# Side-chain replacements in a minibinder against riboflavin synthase

The target is riboflavin synthase from the Bacteroidota/Chlorobiota group.

Target sequence: MEAEVDSLSVLSPPNRLGRISLQPTDSNMFTGIIKALGTLEDIRESNGVTTFRIATDCAPDLEIDESIAVQGVCLTVVSHTDMAFDVNVVGETLSKTTLGEWKKGQKLNLERSLKLDQGLSGHFVQGHVDGVGTVSAIEIEQDNRHVWFEVSEEMADYVVPRGSITVDGVSLTLARVEGPRFMITIIPYTWDHTCFATLKEGDKVNIEFDIITKTVVHVQKRLP

Starting binder: DEDEEDEYYRRQLFRAIRFLKKLFKEEGDEEGERKLEEIERMVDDDPLEAVLQFVEVLEAKRRR

All structures and outcomes described here come from computational predictions of the interface, not from measurements.

## Step 1

Glu5→Leu, in binder helix 1, is predicted to diminish binding, so the starting design remains the incumbent. Neither version is placed reliably on the target, leaving no contacts to explain the result.

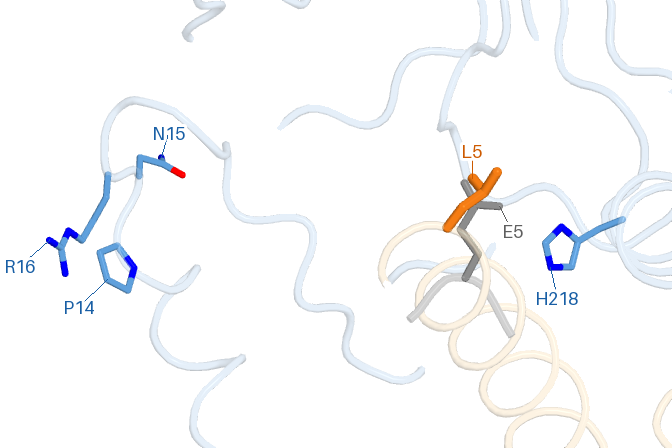
Glu5→Leu near target Asn15, Arg16 and His218, with the old side chain gray, the new one orange and target residues blue. These views use one predicted model apiece and draw its polar contacts as dashes; only those that persist from model to model count as bonds in the text.

## Step 2

Ala16→Ser + Phe19→Leu + Phe54→Tyr is expected to give a weaker binder and is dropped. The replacements add two hydroxyls and remove a ring across helices 1 and 3, but the binding mode remains too uncertain to interpret.

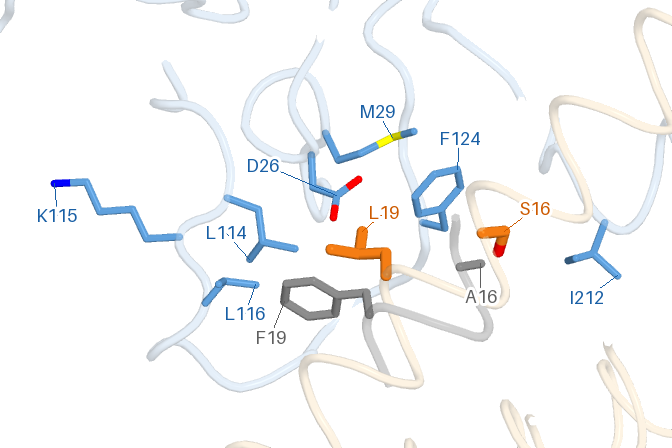
Phe19→Leu and Ala16→Ser with target Met29, Leu114, Leu116 and Phe124.

## Step 3

Glu4→Lys + Leu23→Ile + Glu26→Leu leaves predicted affinity about the same, and the incumbent stands. These helix 1 replacements still yield no dependable model of the complex.

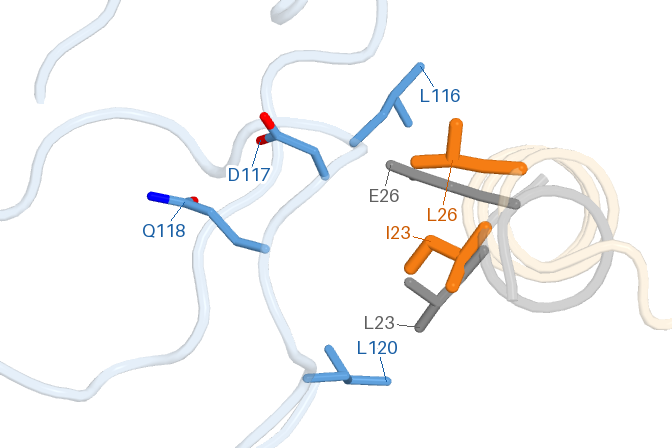
Glu26→Leu and Leu23→Ile beside target Leu116, Asp117 and Leu120.

## Step 4

Leu23→Met is predicted to boost binding and is carried forward. The binder now takes a defined position, with Met23 of helix 1 against target Leu116 and Leu120. Unbranched, flexible methionine may reach this nonpolar patch more easily than leucine or isoleucine.

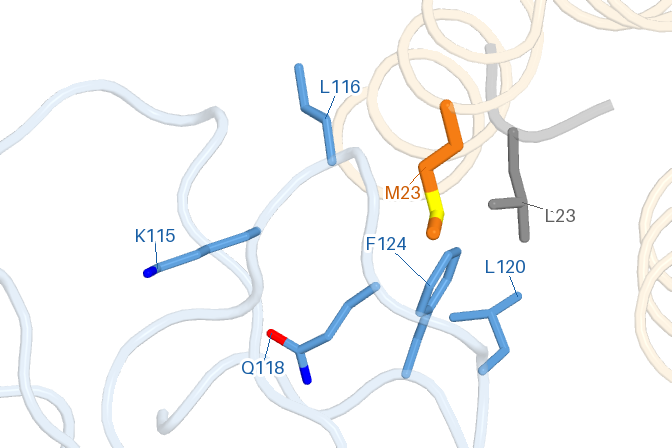
Leu23→Met with target Leu116, Leu120 and Phe124.

## Step 5

With Phe54→Trp, predicted affinity falls, so phenylalanine stays. Phe54 in helix 3 rests against target Phe124, whereas the variant cannot be placed reliably. The larger indole may not fit there.

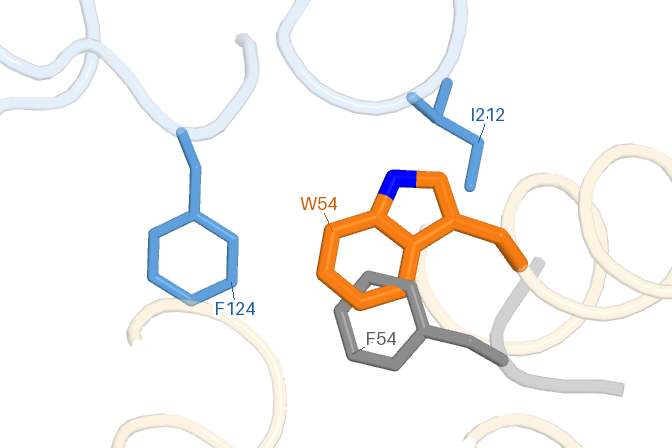
Phe54→Trp near target Phe124 and Ile212.

## Step 6

Tyr8→His + Phe19→Leu + Lys22→Gly is predicted to diminish binding sharply and is discarded. In the incumbent, Phe19 lies among target Ser27, Met29, Leu114, Leu116 and Phe124. Binder Lys22 meets target Leu116, and binder Tyr8 grazes target His128. The variant has no clear binding mode. Losing the well-surrounded ring is a plausible cause, although glycine could also destabilize helix 1.

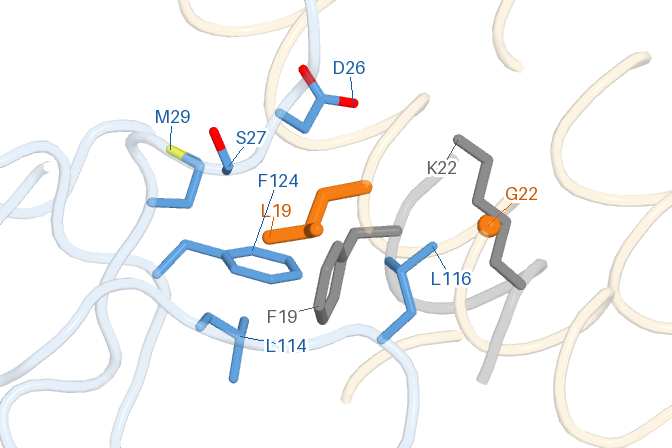
Phe19→Leu and Lys22→Gly with target Met29, Leu114, Leu116 and Phe124.

## Step 7

Val55→Ala is expected to give a much stronger binder, which becomes the incumbent. Both side chains contact target Ile212 from helix 3. Elsewhere, binder Tyr8 gains a hydrogen bond to target Asp130, while binder Gln12 leaves target Ile211. Alanine is smaller and favors helices, so it may let the binder settle more comfortably, though the local contact alone does not explain so large a gain.

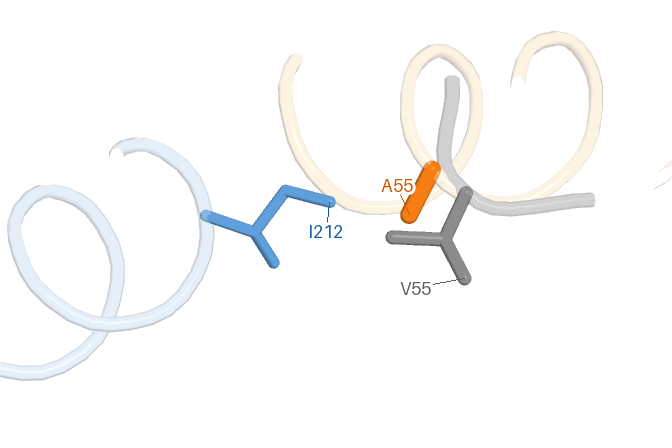
Val55→Ala beside target Ile212.

## Step 8

Predicted affinity falls with Ala16→Pro + Lys22→Arg + Val51→Ala, and the set is dropped. Binder positions 16 and 22 keep their respective target partners, Phe124 and Leu116. Binder Val51 spans target Ile212 and Thr215, but alanine reaches only the threonine. Hydrogen bonds to target Asp130 and Gln126 also disappear, despite some new packing elsewhere. Reduced nonpolar coverage at position 51 may contribute, but its effect is not isolated.

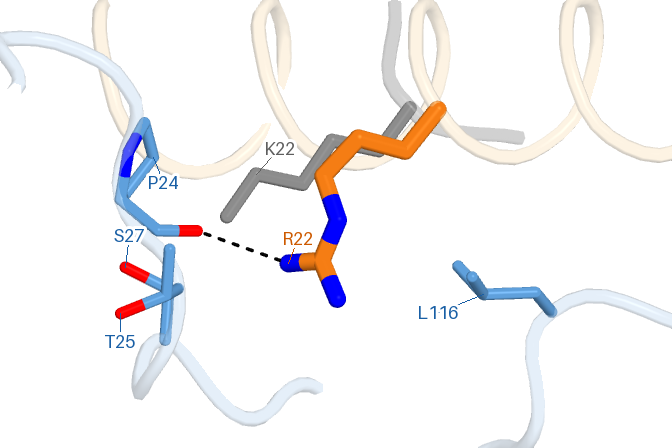
Lys22→Arg near target Pro24, Thr25, Ser27 and Leu116.

## Step 9

Ala16→Lys + Leu20→Phe + Leu58→Trp is expected to make a far weaker binder and is rejected. All three original residues touch target Phe124, and enlarging them together leaves no reliable placement. Crowding around that ring is a reasonable inference.

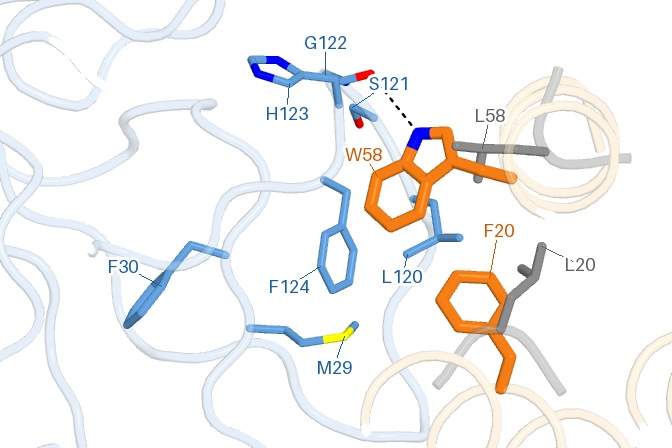
Leu58→Trp and Leu20→Phe with target Met29, Leu120 and Phe124.

## Step 10

Leu13→Gln + Phe19→Tyr + Leu48→Ile is predicted to diminish binding, leaving the incumbent in place. Binder Tyr19 keeps the phenylalanine's neighbors and adds a hydrogen bond to the backbone of target Leu114. Position 13 stays marginal to the interface, and position 48 shifts from target Val216 to Val219. The contacts do not clearly explain the decline, but an added hydrogen bond evidently guarantees no improvement.

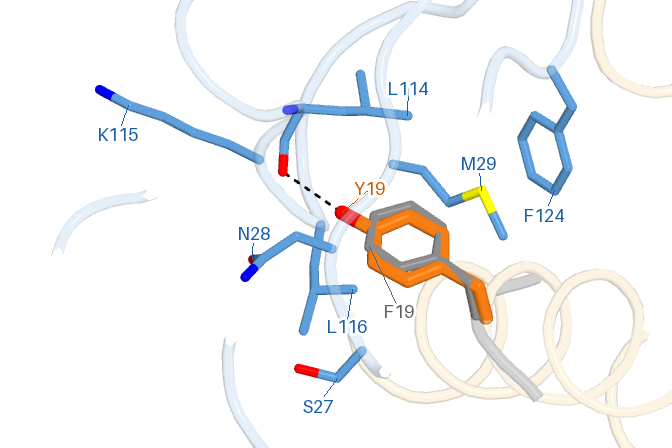
Phe19→Tyr among target Ser27, Met29, Leu114, Leu116 and Phe124.

## Step 11

With Phe19→Arg + Glu26→Ala + Leu48→Tyr, predicted affinity falls steeply, and none is retained. The incumbent's Glu26 and Leu48 contact target Leu116 and Val216, respectively, whereas the variant's position is uncertain. Putting a charge into the largely hydrophobic site of binder Phe19 is probably costly, though the other replacements may share responsibility.

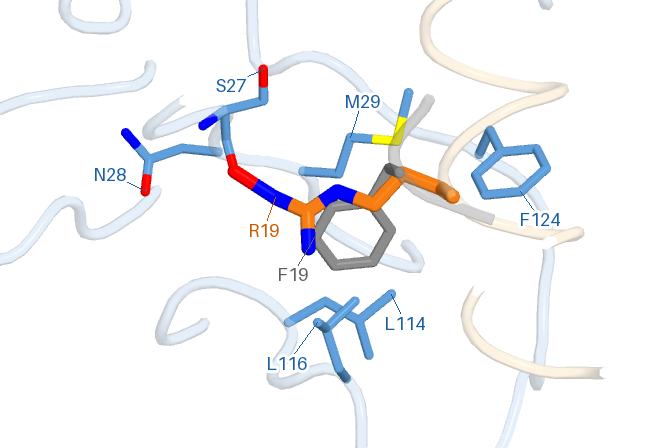
Phe19→Arg with target Met29, Leu114, Leu116 and Phe124.

## Step 12

Predicted affinity rises with Ala16→Pro + Glu26→Tyr + Pro47→Leu, and all three are kept. Binder Pro16 preserves the contact with target Phe124, and binder Tyr26 reaches target Asp117 as well as Leu116. In helix 3, Leu47 adds target Thr215 to the existing contact with target Val219. Broader packing may outweigh the loss of binder Glu5's salt bridge to target Arg222 and the hydrogen bond to target Asp130. Pro16 also appears in the rejected step 8, so its own value is unclear.

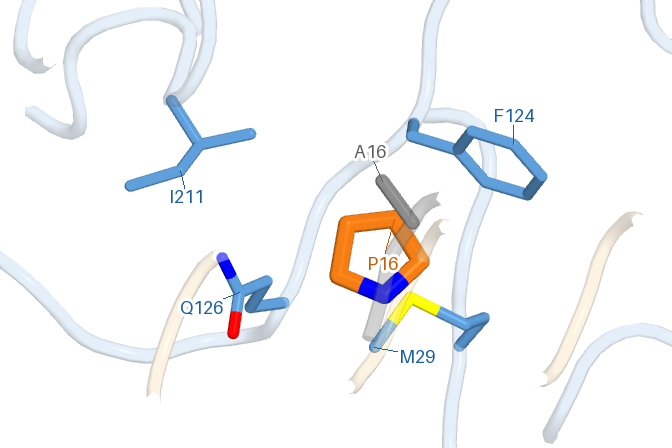
Ala16→Pro near target Met29, Phe124, Gln126 and Ile211.

## Step 13

A weaker binder is expected from Glu2→Arg + Leu47→Ala + Val51→Ile, so the incumbent stands. Charge reversal at position 2 removes a salt bridge to target Arg222. Binder Ala47 loses target Thr215 and only brushes target Val219. Binder Ile51, although larger than valine, keeps target Thr215 but loses target Ile212 and Val216. Any of these losses could contribute.

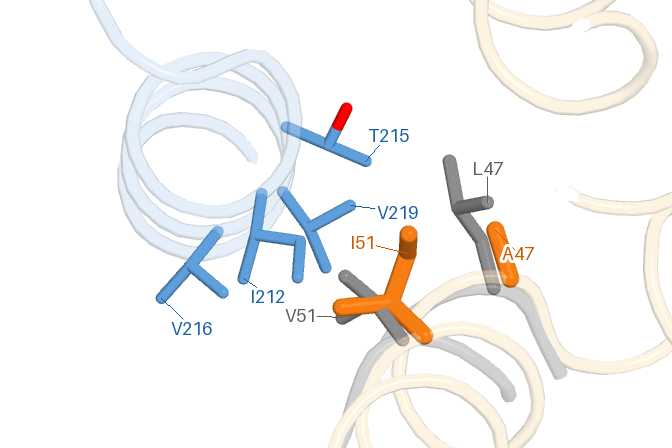
Val51→Ile and Leu47→Ala with target Ile212, Thr215, Val216 and Val219.

## Step 14

Tyr26→Ala + Ala55→Gly + Lys61→Tyr has little effect on predicted binding and is not adopted. The shortened residues 26 and 55 only skim target Leu116 and Ile212, respectively. Binder Tyr61, in helix 3, meets target Leu120, whereas lysine has no stable partner. The gain and losses may cancel.

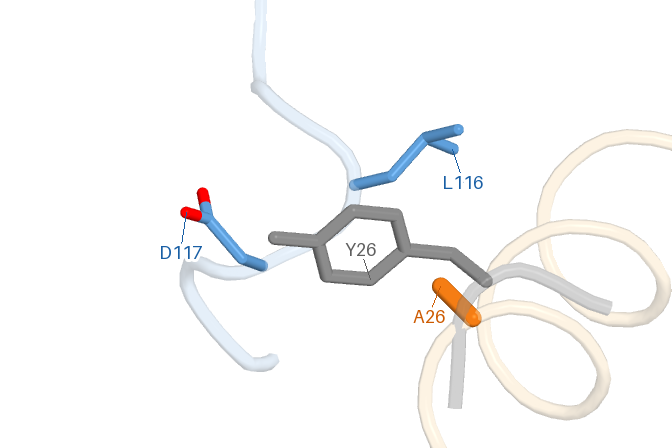
Tyr26→Ala beside target Leu116 and Asp117.

## Step 15

Gln12→Glu + Leu58→Gln + Lys61→Tyr is predicted to boost binding and is adopted. Binder Glu12 stays against target Ile211 and forms a backbone hydrogen bond to target Gln126, which glutamine also makes in an earlier incumbent. Binder Gln58 keeps target Phe124 and adds target Leu120, while binder Tyr61 covers target Gly119 and Leu120. Binder Met23 also gains target Gly119 and Phe124. Fuller coverage of this loop may explain the improvement, but no single replacement can be credited.

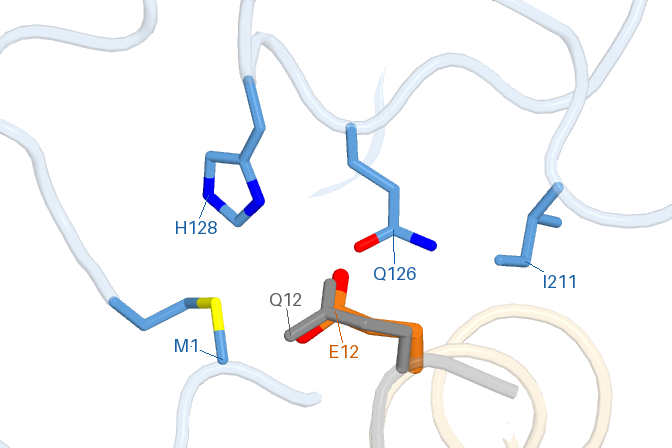
Gln12→Glu near target Gln126, His128 and Ile211.

## Final design and target preferences

The best design overall carries Gln12→Glu + Ala16→Pro + Leu23→Met + Glu26→Tyr + Pro47→Leu + Val55→Ala + Leu58→Gln + Lys61→Tyr. Its interface is modelled with confidence, and it is expected to be a far stronger binder than the starting design.

Final binder: DEDEEDEYYRRELFRPIRFLKKMFKYEGDEEGERKLEEIERMVDDDLLEAVLQFAEVQEAYRRR

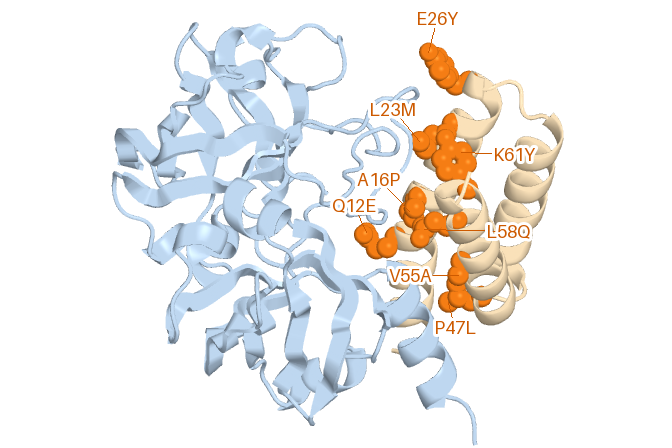
The final complex, with the target pale blue, the binder pale orange and side chains that differ from the start as orange spheres.

The predictions favor a binder that covers two largely nonpolar surfaces. The first is the target's loop region around Met29, Leu114, Leu116, Leu120 and Phe124. Here the favored binder has phenylalanine at 19 and 54 and flexible methionine at 23. Tyrosines at 26 and 61 and glutamine at 58 extend the coverage, although their support comes only from combined replacements.

The second is the target helix bearing Ile211, Ile212, Thr215, Val216 and Val219. It is best matched by a small alanine at binder position 55, with valine at 51, leucines at 47 and 48, and tyrosine at 9. At its edge, acidic binder residues Glu2 and Asp6 complement target Arg222.

The predictions argue against tryptophan at binder position 54. Less decisively, because the changes come in groups, they also disfavor replacing binder Phe19 or Val51, crowding target Phe124 with bulky side chains, and placing positive charge beside target Arg222.